# Editing a nanobody against a bacterial guanosine polyphosphate synthetase/pyrophosphohydrolase

Target sequence: MSNWNPDSFSKAWNFATLYHQGQTYGGAQKGQKIPYINHIGSVGVEVIWALSTAPELDGGLAIQCALLHDTIEDTEATYDLVAENFSRAVADGVMALTKDSTLPSKAEQMADSLKRIQQQPLEVWMVKMADRIINLHHPPYYWKPEKIESYRQEAISIYDALHPANLALANRLKEKIGLYQSFI

Starting nanobody, numbered sequentially along the chain: DVQLVESGGGLVHPGGSLRLSCAASGRTSSLFAIGWFRQAPGKDREFVAAIKLIKDRTYYADSVQGRFTISRDNDKNSVYLQMNSLKPEDTAVYYCAALGGGIHVEEAEEYDYWGRGTQVTVSS

Structure prediction before any mutation:
């Protein structure tokens, strides 16, 4: 029996589709503008795949945090709106996944976010690993080797902090970190 | 289309301040963010600061955090960069840029519209 259901997926997916409308990210090749919902869906797939190995986890929480993970950071959606439409647990997870841009450096922003994630249920830790797995598929075409290496080192920090949450995702993240060296 | 016009550049002593302005006109309602980038002679263009036009979330390069402040005036479609405690290494041409659909505010290659730039020189 699945630890998630399609209705809870569809609710979060519809919300993310509406709120991310018009947003894009750069692809592996010059000129590619990819709808951001593609990234969101890819993260969702990683989480759904991993949930099959951990039936004791709250699949609804994991999936909804995965699909909503950038809505507070990148859209008009607020903590209160997410809490009202989904749950306080989902909103807390999404908020932990949202970086505090007022902190003085990127390194401090990541460290703060990882600390807050670690205070959430393991489902939220899984979302962060899944997000990084997807982002390690290919660097944007315009990144220089120094940026690619810096990004790989940041992924190691995420692995070190979060790998206990799920063996399947931890193994995938470790593999992607290793493969990322080929882009340098 | 969107047009961006920078102003406020000039010559200033180390430790001084300047305020840059970026006036946006045209089809501005669809913009996601406005940012500032800079390019010193012989160097690559680098990110300085950005403001998302939803919720006015601000982002800064580590090298300017705490010294520079980005803000906007909703009534005039203008974005400002207040630059305090200026150093010789801040010398560059400063460009205003606007992000139409891209989500990554720190990546110059994702910006769709660019101003002509304004020179900032920090020297004694």
């Amino acid at each position: 029996m699945s630890n998630w259901n399609p209705d809870s997926f569809s609710k979060a997916w519809n919300f993310a589709t509406l709120y991310h409308q018009g947003q894009t990210y750069g692809g592996a090749q010059k000129g590619q503008k990819i709808p951001y919902i593609n990234h969101i869906g890819s993260v969702g797939v990683e989480v759904i795949w991993a949930l099959s190995t951990a039936p004791e986890l709250d699949g609804g929480l994991a999936i909804q945090c995965a699909l909503l993970h950038d809505t507070i950071e990148d859209t008009e959606a607020t903590y209160d709106l997410v809490a009202e439409n989904f749950s306080r647990a989902v909103a807390d997870g999404v908020m932990a996944l949202t970086k505090d841009s007022t902190l003085p450096s990127k390194a401090e922003q990541m460290a703060d976010s990882l600390k807050r994630i670690q205070q959430q249920p393991l489902e939220v830790w899984m979302v962060k690993m899944a997000d990084r797995i997807i982002n390690l598929h290919h660097p944007p075409y315009y990144w220089k080797p120094e940026k690619i290496e810096s990004y790989r080192q940041e992924a190691i920090s995420i692995y070190d902090a979060l790998h206990p949450a799920n063996l399947a995702l931890a193994n995938r993240l470790k593999e992607k970190i290793g493969l990322y060296q080929s882009f340098i | 289309d969107v047009q961006l016009v920078e102003s406020g550049g000039g010559l200033v002593h180390p430790g001084g301040s300047l305020r840059l302005s970026c006036a946006a006109s045209g089809r501005t309602s669809s913009l996601f963010a406005i940012g500032w980038f800079r390019q010193a002679p012989g160097k690559d263009r680098e990110f300085v600061a950005a403001i998302k036009l939803i919720k006015d979330r601000t982002y800064y390069a580590d090298s300017v955090q705490g010294r520079f402040t980005i803000s906007r005036d909703n009534d005039k479609n203008s974005v400002y960069l207040q630059m305090n405690s200026l150093k010789p290494e801040d010398t560059a041409v400063y460009y205003c840029a606007a992000l139409g659909g891209g989500i990554h505010v720190e990546e110059a290659e994702e910006y769709d519209y660019w101003g002509r730039g304004t020179q900032v020189t920090v020297s004694s």

All structures and outcomes here are computed predictions, not experimental measurements.

## The CDR2 and CDR3 loops

I54V + G102V + I103L underperforms the starting sequence in silico. In CDR2, V54 keeps isoleucine's contacts with target T75 and E76. In CDR3, the backbone hydrogen bond to target T24 shifts from position 103 to V102, and L103 leaves target Y36 and D74 for Y25. This rearrangement may be the cost.

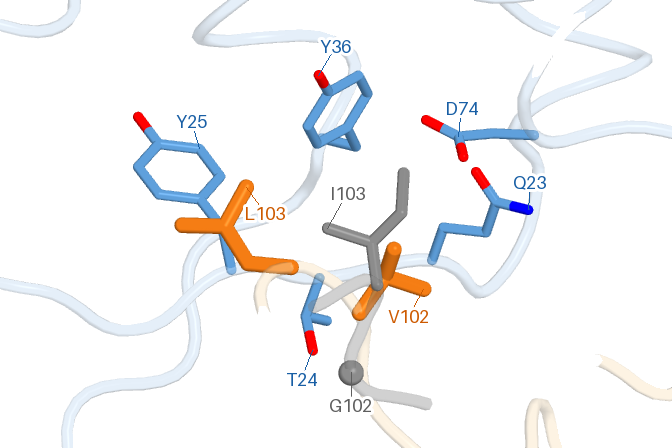
I103L and G102V near target Q23, T24, Y25, Y36 and D74, with old side chains gray, new ones orange and target residues blue. Dashes in these pictures mark polar contacts in a single prediction; the text counts only contacts that most of the models share.

Y59Q + D112G leaves predicted binding about level, and the parent sequence stays. Q59 gives up tyrosine's packing against target S101, while G112 drops a glancing contact with target K33. Neither contact seems essential.

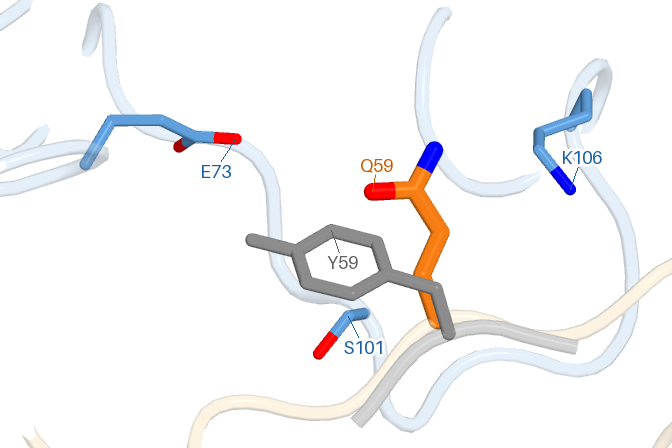
Y59Q beside target E73, S101 and K106.

I103M + E110Q is a poorer predicted binder. M103 keeps isoleucine's contacts and also reaches target Q23. Neutral Q110 still hydrogen-bonds to target Y142, but no longer rests against it or bonds to the target's G26 backbone, a possible source of the decline.

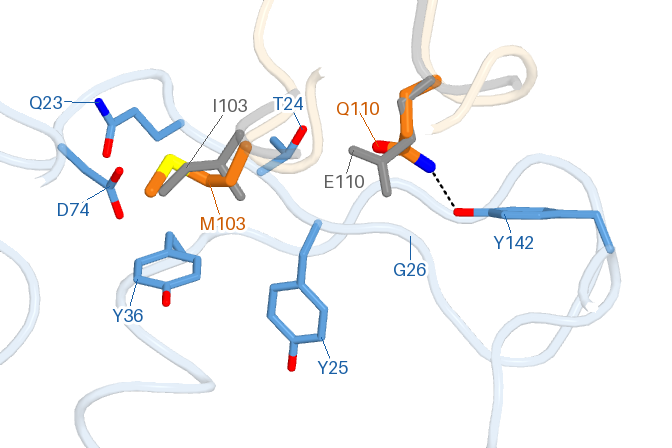
I103M and E110Q with target Q23, T24, G26, Y36, D74 and Y142.

K52H + K55L is expected to reduce affinity. H52 loses lysine's bonds to target E73 and D74. K55 donated hydrogen bonds to the backbone of target I72, T75 and A77, which leucine's hydrocarbon side chain cannot do. Binder R57 moves in on this loop but abandons target K99.

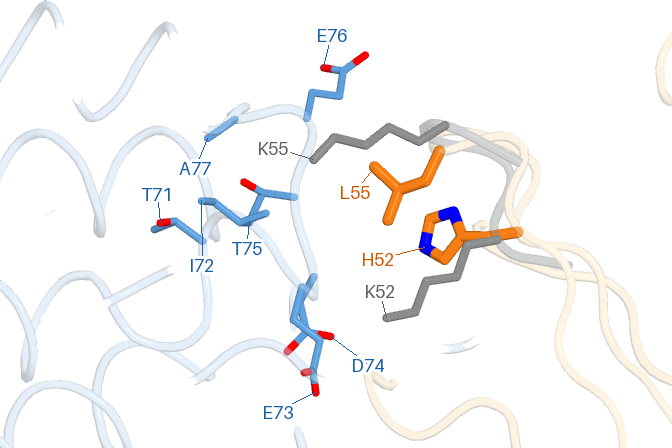
K52H and K55L along the target loop from I72 to A77.

Y59F + G101K makes little difference in silico and is not kept. F59 still lies against target S101, so the hydroxyl appears dispensable. K101 loses a hydrogen bond to target T24 but retains the backbone-to-backbone pairing, which needs no particular side chain.

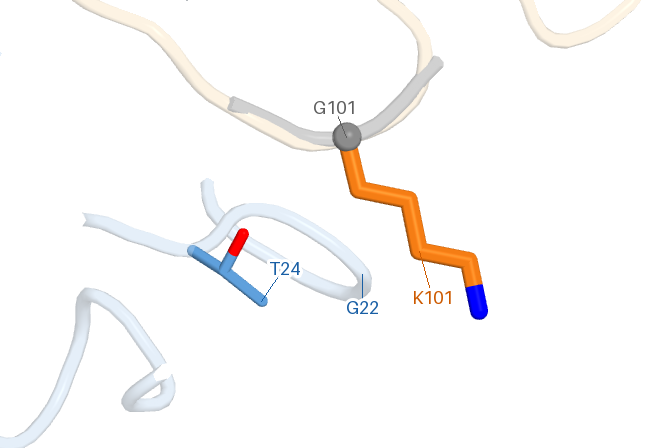
G101K next to target G22 and T24.

With I54L + K55R + E107S, predicted affinity falls sharply. L54 and R55 preserve their predecessors' contacts. In CDR3, however, the short S107 hydrogen-bonds to target Y142 instead of W143, and framework residues Y60 and D62 lose their bonds to the target's K106 backbone. Losing glutamate's reach is one plausible cause.

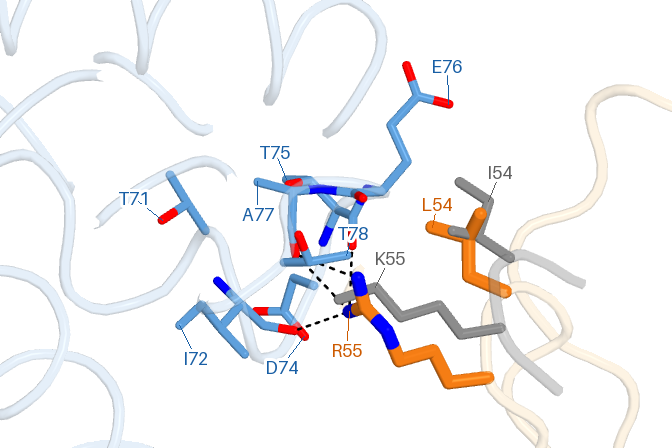
I54L and K55R near target I72, T75, E76 and A77.

## Around target T24 and D74

I34M + G101P performs about like the parent sequence in silico, and is set aside. Neither residue at CDR1 position 34 steadily contacts the target. P101 keeps the backbone pairing with target T24, presumably through its carbonyl, since proline has no amide hydrogen.

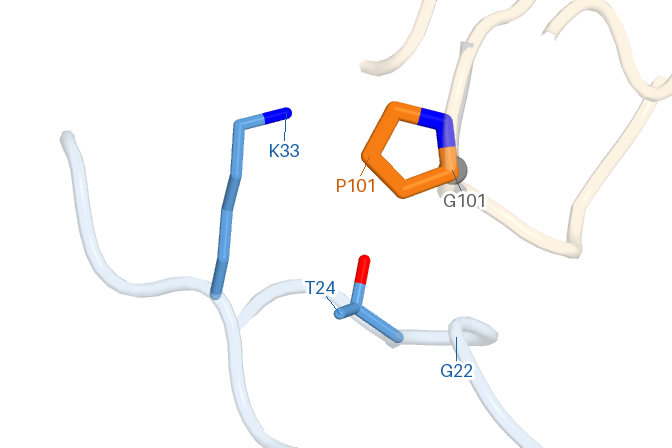
G101P with target G22, T24 and K33.

K52L + G101K outperforms in silico and becomes the parent sequence. L52 only grazes target E73, surrendering lysine's hydrogen bond there and its salt bridge to target D74. K101 pairs with target T24 as before. G101K brought no gain alongside Y59F, which hints at K52L, but the contacts do not explain the improvement.

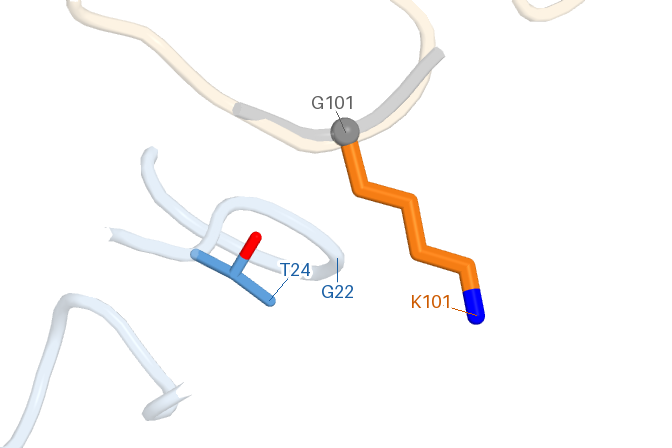
G101K beside target G22 and T24.

F32Y + T58K + K101G is expected to enhance affinity further, and is carried forward along with L52. In CDR1, F32 only brushed the target, whereas Y32 lies against target D74 and hydrogen-bonds to its backbone, a role that suits the added hydroxyl. K58 keeps threonine's backbone bond to target S101, and G101 recovers its lost bond to target T24. Any of these edits could contribute.

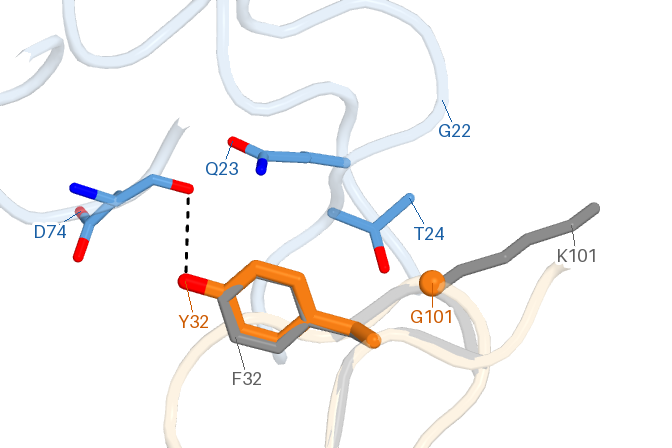
F32Y and K101G near target Q23, T24 and D74.

G102P + E106D is a much poorer predicted binder. P102 packs against target Q23, Y36 and D74 but loses glycine's backbone hydrogen bond to T24. The shorter D106 still forms a salt bridge with target K106. Binder Y32 and K58 also lose their backbone-mediated bonds, so a stiffened or shifted CDR3 may disturb the wider fit.

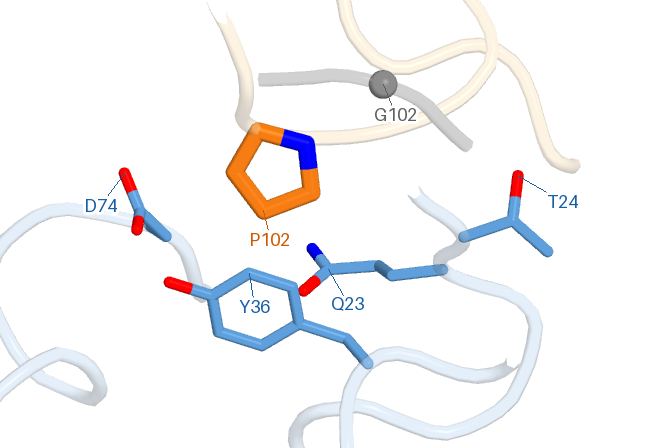
G102P with target Q23, T24, Y36 and D74, the old binder overlaid on the new pose.

## CDR3 between target Y36 and K147

L52F + I54M + E107D underperforms by a wide margin in silico. F52 gains packing against target D74, while binder Y32 loses it, and M54 keeps isoleucine's contacts. In the parent sequence, E107 now also forms a salt bridge with target K147. D107 holds on to target Y142 and W143 but loses that bridge, probably because it is a carbon shorter.

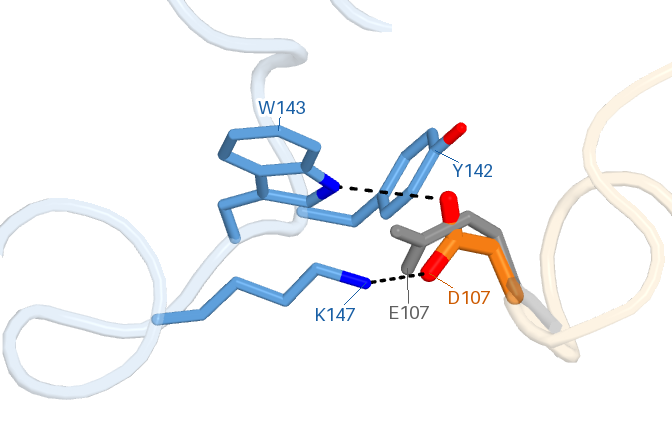
E107D facing target Y142, W143 and K147.

K58R + I103L lowers predicted affinity. R58 keeps the backbone bond to target S101, and L103 retains isoleucine's contacts while adding target D74. Binder K55 and R57 lose some packing, but the contacts offer no clear cause.

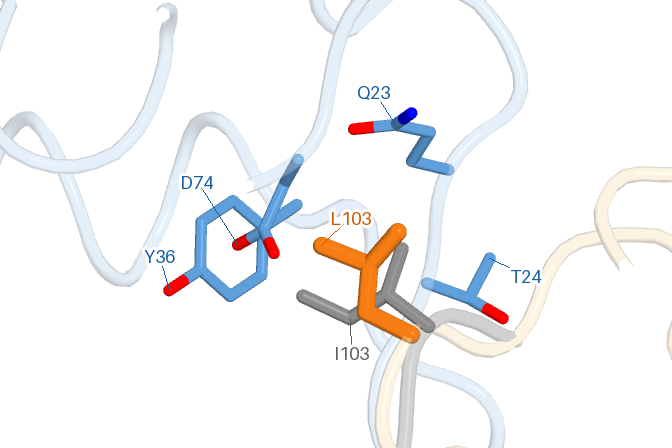
I103L among target Q23, T24, Y36 and D74.

For G101V + E107V, the expected loss of affinity is large. V101 preserves the bonds to target T24 and adds contact with K33. V107 touches target Y142 but has no polar group to engage W143 or K147. Since position 101 has tolerated other residues, E107V is the likelier cause.

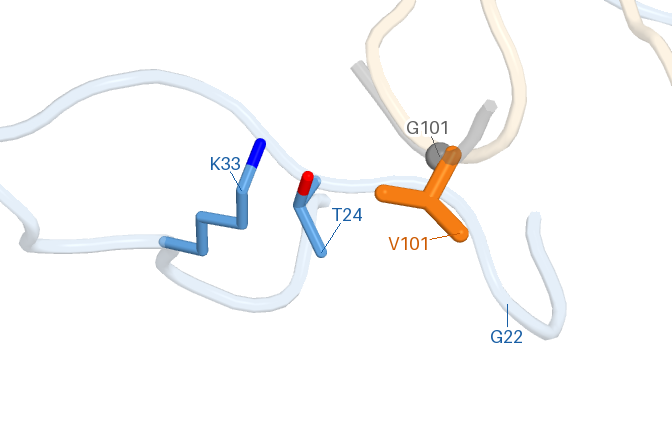
G101V near target G22, T24 and K33.

E107D + E109G + D112P also underperforms in silico. D107 again misses target K147, G109 has no side chain to rest on target Y142, and P112 loses the salt bridge that D112 makes with target K33 in this parent sequence. Each edit removes an acidic residue's contact, so their effects are hard to separate.

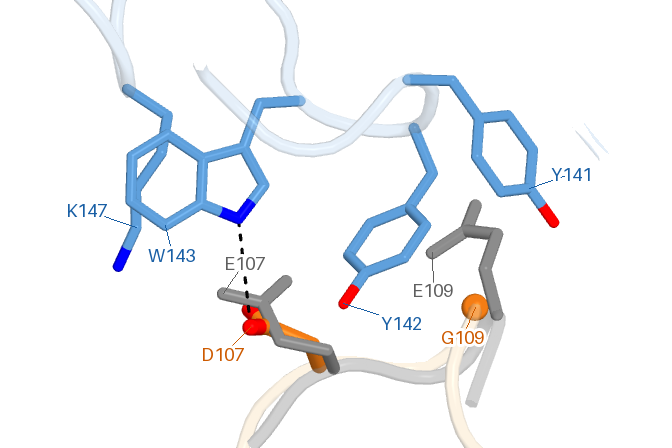
E107D and E109G beside target Y141, Y142, W143 and K147.

Y59N + I103H + E107M is predicted to bind far more weakly. N59 loses tyrosine's faint contacts, and H103 trades packing against target Q23 for packing and a hydrogen bond with D74. M107 has roughly glutamate's length but no charge, and keeps only target Y142, suggesting that reach alone is insufficient.

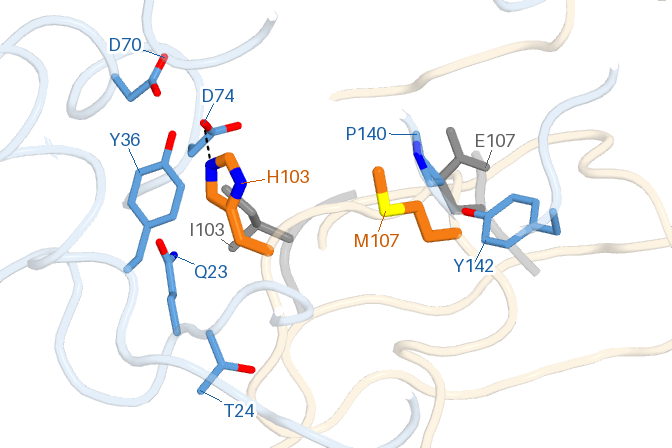
I103H and E107M with target Q23, T24, Y36, D74 and Y142.

I103N + E107Y greatly underperforms in silico. Polar N103 still touches target Y36 but loses Q23 and the backbone pairing with T24. Y107 lies against target Y142 and W143 without glutamate's hydrogen bond or salt bridge. Aromatic packing does not appear to make up for these losses.

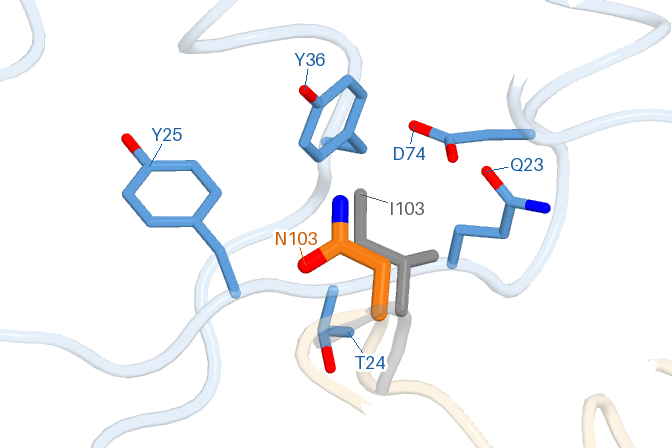
I103N near target Q23, T24, Y25, Y36 and D74.

## The whole interface

The best design carries F32Y + K52L + T58K. It is a better predicted binder than the starting nanobody, and its interface is modelled with confidence.

Final sequence: DVQLVESGGGLVHPGGSLRLSCAASGRTSSLYAIGWFRQAPGKDREFVAAILLIKDRKYYADSVQGRFTISRDNDKNSVYLQMNSLKPEDTAVYYCAALGGGIHVEEAEEYDYWGRGTQVTVSS

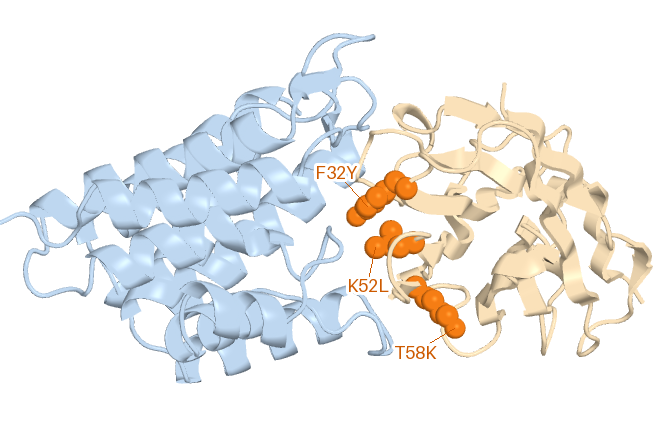
The final complex, with the target pale blue, the binder pale orange and side chains that differ from the start as orange spheres.

The predictions favor glutamate at binder position 107, long and charged enough to engage target Y142, W143 and K147, with E109 and E110 also against Y142. They favor a CDR3 backbone paired with target T24, using glycine at 102 and isoleucine at 103, while 101 is more permissive. Every variant replacing binder G102, I103 or E107 fares worse, though always with other edits present.

At the target's I72–A77 loop, the favored binder offers Y32's hydroxyl, nonpolar I54 and backbone-bonding K55, with leucine at 52 despite the nearby acids. Binder K58 bonds to target S101 through its backbone, D62 and E106 pair with target K106, and D44 with target K144. Binder position 59 appears forgiving.

The predictions argue against shortening or neutralizing binder E107, and against trading the backbone bonds to target T24 for extra side-chain packing.